# Fitting a helical minibinder to a flatworm protein-disulfide reductase

A surface that mixes charged and oily side chains poses an awkward chemical problem: a binder must cover the hydrocarbon without stripping water from charges it cannot pair. Here that surface belonged to a protein-disulfide reductase from Macrostomum lignano, possibly one domain of it, and the binder was a 65-residue helical miniprotein.

Target sequence: MSAKITPLSLTVQDKARNVHKGSDVFKGKKIMLYFSAHWCPPCRTFTPALALFYEEAKASHPNLECVFVSCDRDEASMLSYFNESHGDYYVLPFNSEERTGLAKQYQVSGIPCLIVVDEEGKVLKPNAREDVQKGNFAAINQW

Starting binder: MSEDEIILERLLQIYKAMSRTIFALMQLFADSDDPEDQELLDIGFKQFMFLRKIIRKYEKRIANQ

Structure prediction before any mutation:
């Protein structure tokens, strides 16, 4: 698998609307790429579990990061969902070409989708949803 | 430090403790077939989401000061 878009090449925002370069925040990290949308009922159930998982895992695994890749239909819906339901991690800007480019690159066919990659976009875990749903953050070591 | 800022700081500590408690419930009951176990976990997620809403309210009040 060859990655055209990498975490290092991304521009992302945090919840404070600060813009970050992927090269500043993802170097040496395991990055959960989370494809999700508020209009998706299973996503609304999964997102709180992911938020809890991330907060607990971050204490023992500071090399874990997460990027919300929104499939919402407008920016207001994306930002409301990000602010109210997601953990304290990053989101791709709504107007970013990488938003659709990542979904194509990883052949995302349904949401919620949670893929773990390294800084260069190599897949470490093709589907981490079960690890999150079971609260199995020790699995991060196997990713 | 303003009254709102003091409340927010305490809410963030409560949030951290609640997150750990609910995560422990996830580890215990995620695979349980018992509907009361699943209900306890569901109540925990709802409480977690509501607390985040309250925290956001105080953050906005502070930002508008």
């Amino acid at each position: 698998m060859s990655a055209k878009i990498t975490p290092l090449s991304l521009t992302v925002q945090d919840k404070a609307r600060n813009v970050h370069k992927g090269s500043d925040v993802f170097k040496g990290k395991k990055i959960m790429l989370y494809f999700s949308a508020h209009w998706c009922p299973p996503c609304r159930t999964f997102t709180p579990a992911l938020a809890l998982f991330y907060e607990e895992a971050k204490a023992s695994h500071p090399n874990l990061e997460c990027v919300f890749v929104s499939c919402d239909r407008d920016e207001a819906s994306m930002l409301s969902y990000f602010n109210e339901s997601h953990g304290d991690y990053y989101v791709l800007p709504f107007n970013s070409e990488e938003r659709t480019g990542l979904a194509k690159q990883y052949q995302v066919s349904g949401i919620p989708c949670l893929i773990v990659v390294d800084e260069e976009g190599k897949v470490l875990k093709p589907n981490a949803r079960e690890d999150v749903q079971k609260g199995n953050f020790a699995a991060i070591n196997q990713w | 430090m303003s009254e709102d800022e003091i409340i927010l700081e305490r809410l963030l500590q409560i949030y951290k403790a609640m997150s750990r408690t609910i995560f422990a419930l996830m580890q215990l009951f995620a695979d349980s077939d018992d509907p009361e176990d699943q209900e306890l976990l569901d109540i925990g997620f709802k409480q977690f989401m509501f607390l985040r809403k309250i925290i956001r309210k105080y953050e906005k009040r502070i930002a508008n000061q």

All structures, and every gain, loss or lack of change in binding, were computational estimates rather than measurements. Each round applied several swaps to the reference, the best design up to then, and was compared with it. Residues belong to the binder unless marked as the target's.

## Round 1: Phe23→Met/Phe48→His/Met49→Thr

The starting design had no reliable pose, so Phe23 in the first helix and Phe48 and Met49 in the second had no assignable contacts. Predicted binding was improved, and the variant became the reference. Met23 packed against target Leu52 and Phe137, while His48 and Thr49 only grazed the surface. Flexible methionine may have suited that hydrophobic patch better than a rigid ring.

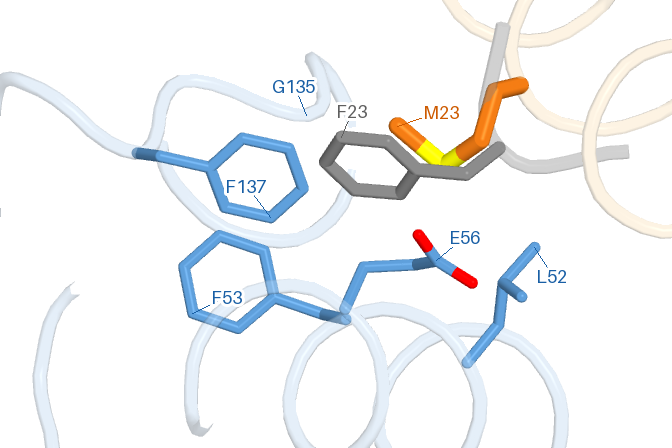
Phe23→Met near target Leu52 and Phe137, with the old side chain gray, the new one orange and target residues blue. Only one of the repeated predictions is pictured each time, with dashes for its possible hydrogen bonds; the discussion ignores those that don't recur across predictions.

## Round 2: Arg20→Lys/Phe45→Leu

Arg20, in the first helix, had no lasting contact; Phe45, in the second, rested on target Pro48 and Ala49. The predicted effect was strongly positive, and both swaps were kept. Leu45 covered the same residues, and Lys20 brushed target Glu56. A smaller hydrophobe perhaps let the helix sit closer, though the contacts hardly explained the gain.

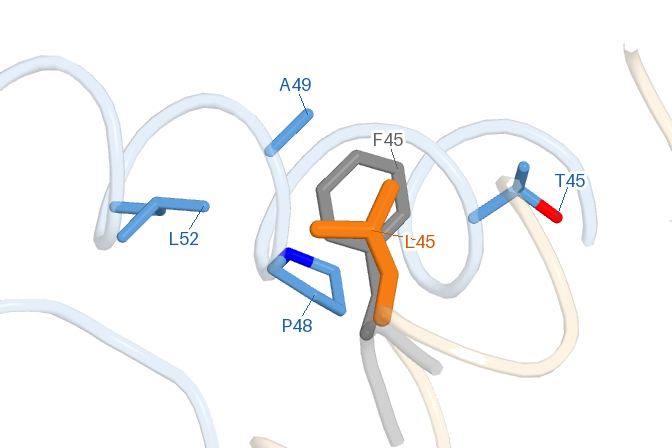
Phe45→Leu beside target Pro48 and Ala49.

## Round 3: Tyr15→Gly/Met26→Asn/Arg52→Thr

Tyr15 hydrogen-bonded to target Glu55, and Met26 lay against target Ala49, Leu52 and Gln133. Arg52, in the second helix, formed a salt bridge with target Glu55 despite the like charge of target Lys15 nearby. Predicted binding was sharply reduced, with no dependable pose. Removing these partners of the glutamate was a plausible cause, as was making a packing position polar.

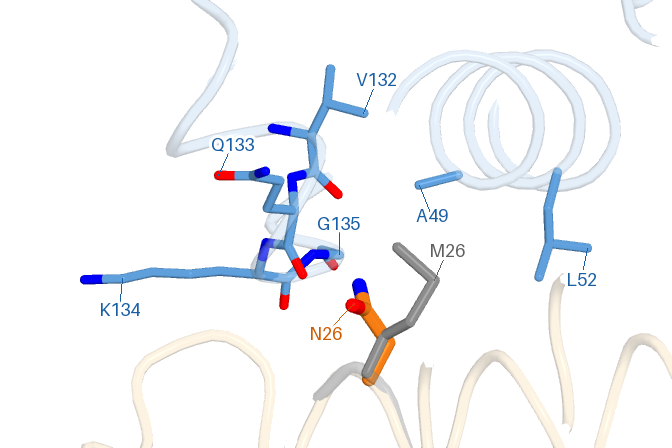
Met26→Asn, laid onto the earlier pose, near target Ala49, Leu52 and Gln133.

## Round 4: Met26→Leu/Ala30→Val/Leu45→Tyr/Thr49→Gly

Met26 and Leu45 flanked target Ala49, loop residue Ala30 leaned on target Lys134, and Thr49 skimmed target Pro48, Glu84 and Ser85. These swaps were expected to hurt badly, and the pose became uncertain. Extra bulk at 30 or 45 may have crowded the interface, while glycine could have loosened the helix.

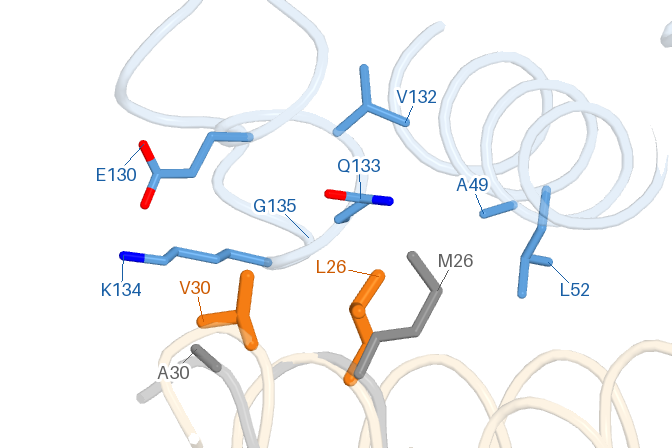
Met26→Leu/Ala30→Val, laid onto the earlier pose, near target Leu52, Gln133 and Lys134.

## Round 5: Met26→Val/Gln27→Lys

Met26 still reached target Ala49, Leu52 and Gln133, and neighbouring Gln27 hydrogen-bonded to the backbone of target Gly135. The variant was inferior by the score. Val26 packed on target Lys134 instead, and Lys27 scarcely reached the glycine. Losing the backbone bond probably outweighed a new salt bridge between Lys53 and target Glu84.

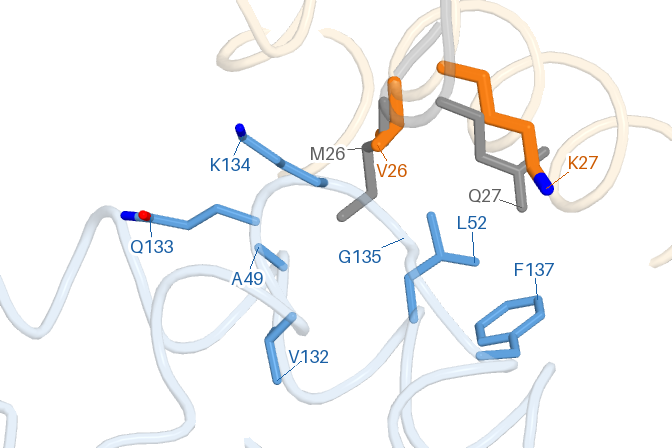
Met26→Val/Gln27→Lys beside target Lys134 and Gly135.

## Round 6: Met23→Ile/Arg52→Gln

Met23 contacted target Leu52, Glu56 and Phe137, while Arg52 paired with target Glu55. The predicted effect was strongly negative, and no convincing pose remained. Isoleucine is shorter and branched, and glutamine cannot form a salt bridge; either could have been responsible.

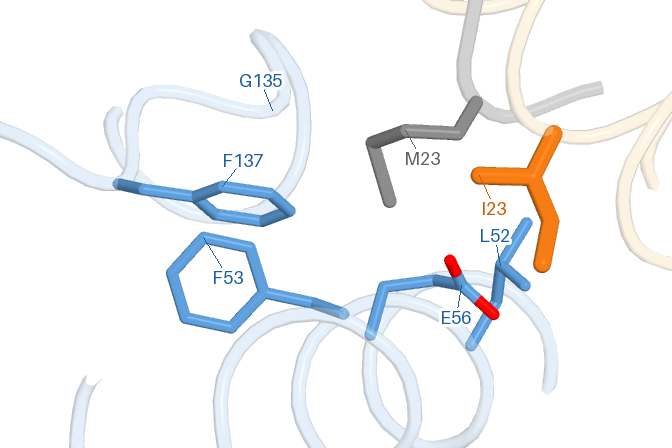
Met23→Ile, laid onto the earlier pose, near target Leu52, Glu56 and Phe137.

## Round 7: Arg56→Phe/Glu59→Lys

Late in the second helix, Arg56 lay against target Asn83 and hydrogen-bonded to its backbone; Glu59 had no steady partner. The pair was predicted to boost binding and was carried forward. Phe56 packed on the same asparagine, while Lys59 stayed free. Thr49 gained packing on target Ser85 and Lys53 on target Glu84, suggesting that the helix had settled more snugly.

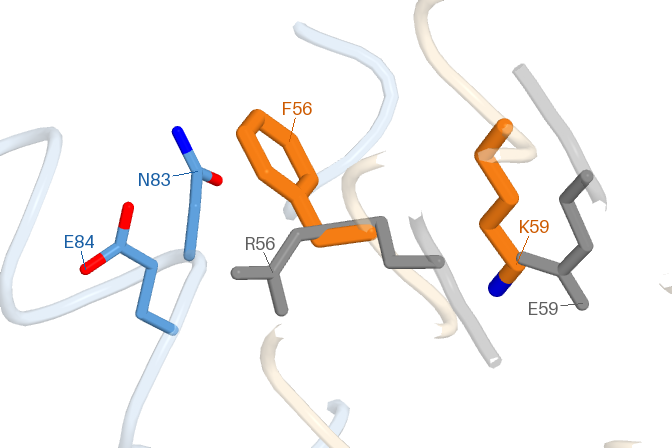
Arg56→Phe/Glu59→Lys with target Asn83 and Glu84.

## Round 8: Met26→Ile/Arg52→Gly

Met26 touched target Ala49 and Gln133. Arg52 now lay along target Glu84 and Ser85, hydrogen-bonding to the serine's backbone. Predicted binding fell steeply, and the binder could not be placed reliably. Glycine removed the arginine's whole side chain and favors helices poorly, making it the likelier culprit.

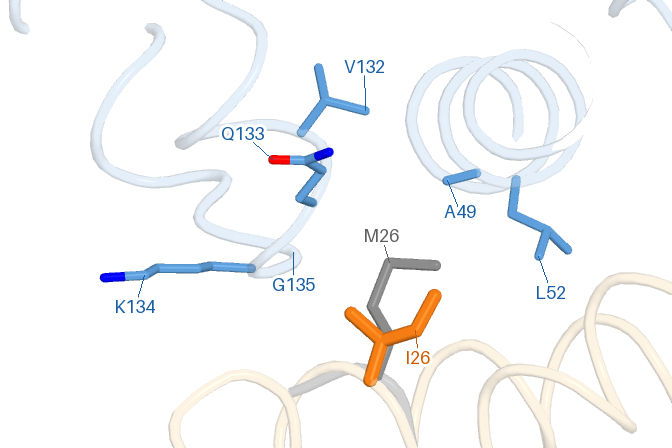
Met26→Ile near target Ala49 and Gln133.

## Round 9: Lys20→Arg/Met26→Val/Phe56→Arg

Lys20 formed a salt bridge with target Glu56, Met26 met target Ala49 and Gln133, and Phe56 covered target Asn83. By the score, the variant was far inferior. Arg20 only grazed its glutamate, Val26 moved to target Lys134, and Arg56 regained its backbone bond. The packing gained by Thr49 and Lys53 in round 7 vanished, consistent with its depending on Phe56.

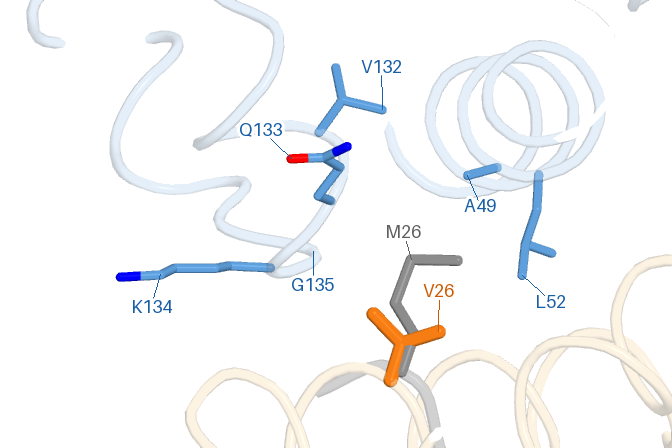
Met26→Val near target Ala49, Gln133 and Lys134.

## Round 10: Tyr15→Asn/Met26→Val/Gln47→Ile/Lys60→Glu

Tyr15 packed against and hydrogen-bonded to target Glu55, and Met26 touched target Ala49 and Gln133. Gln47 and Lys60 had no regular partners. This set was expected to help and became the reference.

Asn15 kept the hydrogen bond, Val26 rested on target Lys134, and Ile47 and Glu60 stayed unengaged. Ser19 gained hydrogen bonds to target Glu55 and Glu56, although Lys20 lost its salt bridge and Thr49 and Arg52 lost contacts with target Ser85. Smaller side chains may have let the first helix approach the acids. Valine at 26 was evidently tolerable in this combination, so it could not simply be blamed for rounds 5 and 9.

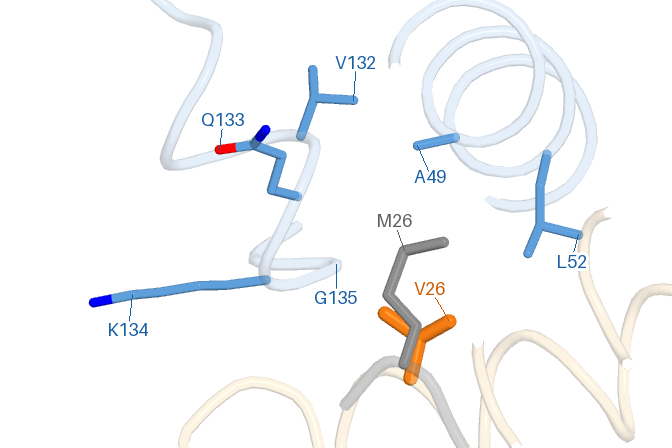
Met26→Val beside target Gln133 and Lys134.

## Round 11: Lys20→Tyr/Ala30→Leu/Lys53→Arg

The backbone of Lys20 hydrogen-bonded to target Glu56, Ala30 sat against target Lys134, and Lys53 against target Glu84. The swaps were predicted to diminish binding greatly, leaving no trustworthy pose. As in round 4, the loop may have lacked room for a larger residue at 30, though the tyrosine was also suspect.

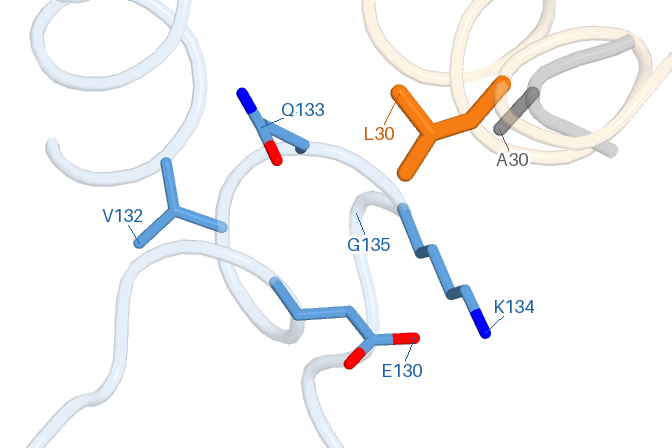
Ala30→Leu, laid onto the earlier pose, beside target Lys134.

## Round 12: Gln27→Val/Arg52→Gln/Lys53→Gln/Phe56→Leu

Gln27 bonded to the backbone of target Gly135, and Arg52 bridged target Glu55 and Asp88. Lys53 and Phe56 packed on target Glu84 and Asn83, respectively. Predicted binding was greatly reduced, and the pose was lost. Removing a hydrogen-bonding amide along with positive charges facing an acidic surface probably weakened the grip of both helices.

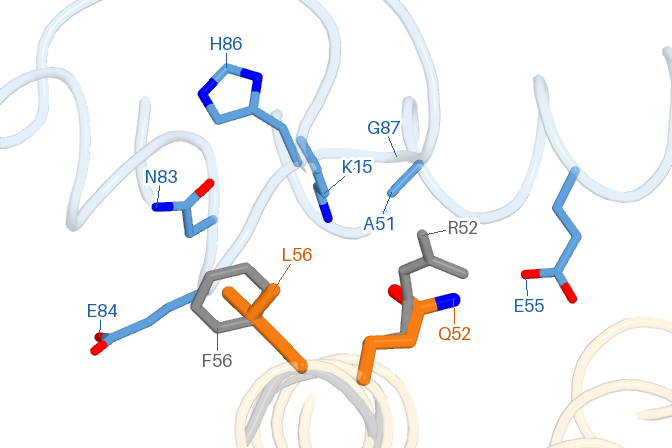
Arg52→Gln/Phe56→Leu, laid onto the earlier pose, near target Glu55, Asn83 and Glu84.

## Round 13: Met23→Phe/Gln27→Asn

Met23 nestled among target Leu52, Phe53, Glu56, Gly135 and Phe137, with Gln27 bonded to the same glycine. The predicted effect was heavily negative, with no credible placement. The ring may have fitted poorly, or asparagine, one methylene shorter than glutamine, may have fallen short of the backbone.

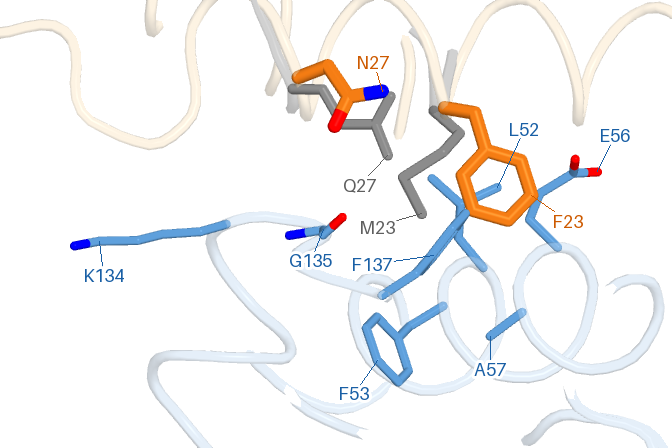
Met23→Phe/Gln27→Asn, laid onto the earlier pose, near target Leu52, Gly135 and Phe137.

## Round 14: Asp31→Asn/Phe56→Asn

Loop residue Asp31 formed a salt bridge with target Lys134, and Phe56 lay on target Asn83. These swaps were expected to hurt. Neutral Asn31 barely met the lysine, and Asn56 hydrogen-bonded to the backbone of target Asn83. Ser19, Arg52 and Lys53 each lost a contact. The new bond apparently did not repay the lost charge pair and packing.

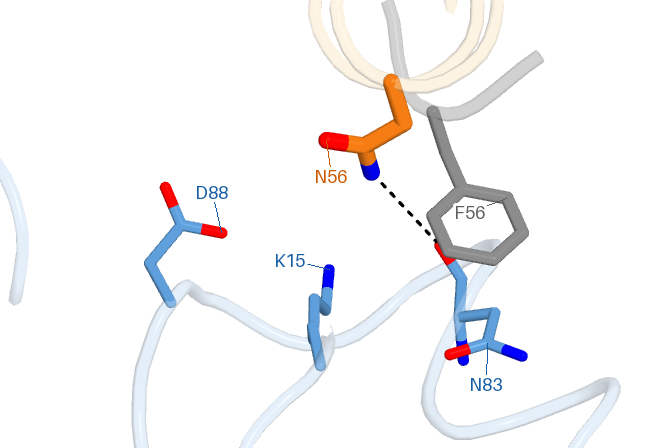
Phe56→Asn beside target Asn83.

## Round 15: Leu25→Ile/Thr49→Glu/Lys53→Arg

Leu25, in the first helix, had no steady contact. Thr49 only skimmed target Pro48, Glu84 and Ser85, and Lys53 packed on target Glu84. The variant was superior by the score and became the reference. Glu49 packed on target Pro48 and Ser85 and hydrogen-bonded to the serine, while Ile25 and Arg53 behaved like their predecessors. Glutamate's longer reach was the most plausible source of the gain.

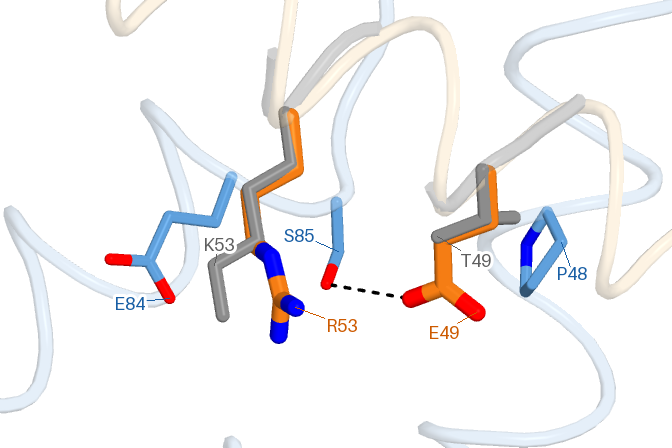
Thr49→Glu/Lys53→Arg with target Pro48, Glu84 and Ser85.

## Round 16: Asn15→Ser/Arg52→Trp

Asn15 hydrogen-bonded to target Glu55. Arg52 bridged target Glu55 and Asp88, bonded to the backbone of target His86 and packed on target Gly87. Predicted binding dropped sharply, and no reliable pose emerged. Tryptophan offered bulk without charge, probably leaving the acids poorly satisfied, and serine may have been too short.

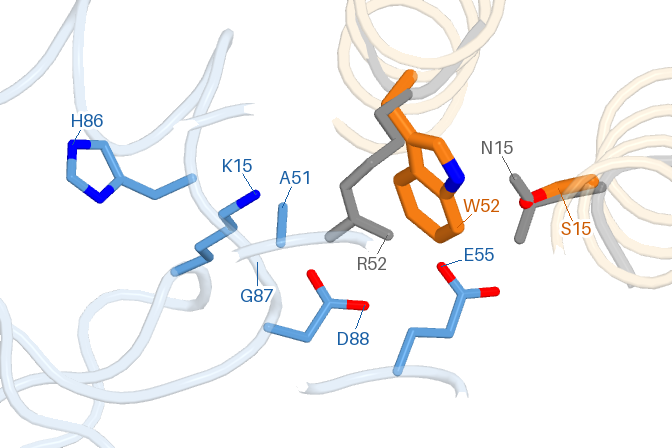
Arg52→Trp/Asn15→Ser, laid onto the earlier pose, near target Glu55, His86 and Asp88.

## Round 17: Met23→Phe/Ala30→Ser/Glu49→Asp

Met23 occupied the patch around target Leu52 and Phe137, Ala30 touched target Lys134, and Glu49 bonded to target Ser85. The combination was predicted to diminish binding severely. Phe23 and Ser30 kept the same neighbours, but Asp49 held only target Pro48, and Ser19 stopped packing on target Glu56. Aspartate seemed too short for the serine; any cost of the ring was not evident from its contacts.

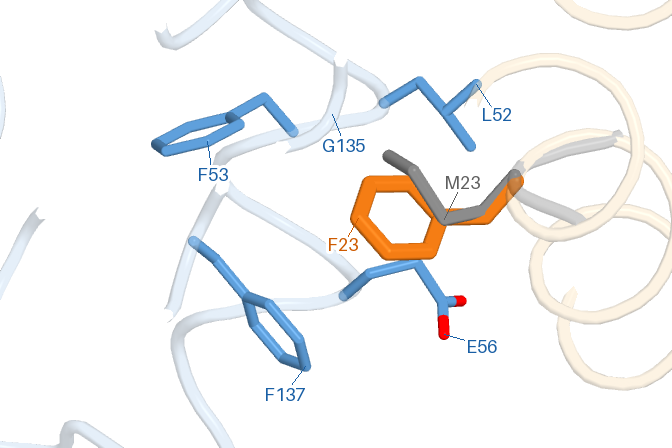
Met23→Phe among target Leu52, Phe53 and Phe137.

## Round 18: Arg52→Gln/Arg53→His

Arg52 held target Glu55, Asp88 and the His86 backbone, while Arg53 lay against target Glu84. The variant scored as far inferior. His53 preserved that packing and His48 gained contact with target Ala51, but Gln52 merely brushed target Glu55 and Glu84. The loss of Arg52's polar network was the likeliest explanation.

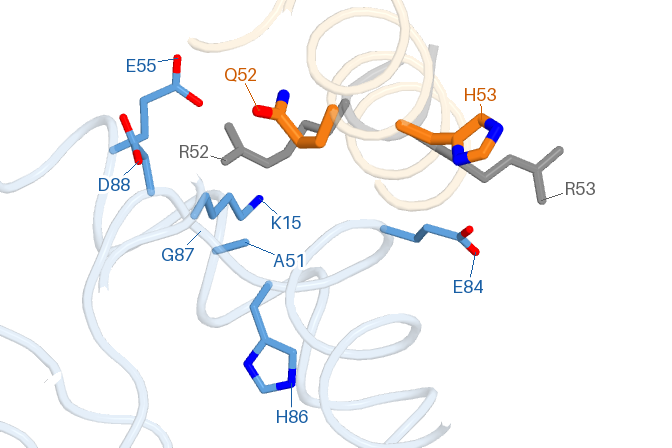
Arg52→Gln/Arg53→His near target Glu55, Glu84 and Asp88.

## The resulting design

The best design came from round 15 and carried the swaps of rounds 1, 2, 7, 10 and 15. Its predicted binding was far better than the start's, with a confidently modelled interface.

Final binder: MSEDEIILERLLQINKAMSKTIMAIVQLFADSDDPEDQELLDIGLKIHEFLRRIIFKYKERIANQ

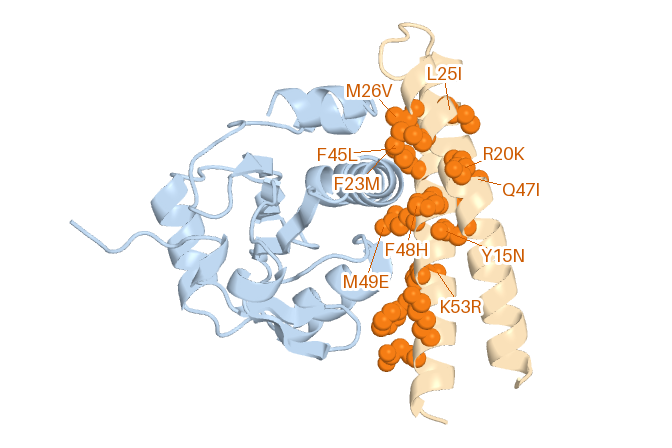
The final complex, with the target pale blue, the binder pale orange and side chains differing from the start as orange spheres.

## What this target wants from a binder

Because swaps always came in groups, single-position preferences remained inferences. The predictions favored hydrophobic packing of moderate size: flexible Met23 against target Leu52, Phe53 and Phe137, Ile22 on target Leu52, and Leu45 on target Pro48 and Ala49. They also favored aromatic Phe56 over target Asn83.

Around that packing, they favored polar groups of the right reach and charge. Arg52 paired with target Glu55 and Asp88, and every variant replacing it was predicted to bind far worse. Asn15, Ser19 and His48 also hydrogen-bonded to target Glu55. Gln27 reached the backbone of target Gly135, Glu49 reached target Ser85, and Arg53 lay on target Glu84. Small Ala30 and acidic Asp31 accommodated target Lys134.

The predictions argued against neutralizing positions 52 or 31, shortening 27 or 49, enlarging 30, and placing rings at 23 or 45. They also disfavored trading the packing of Phe56 for a backbone hydrogen bond.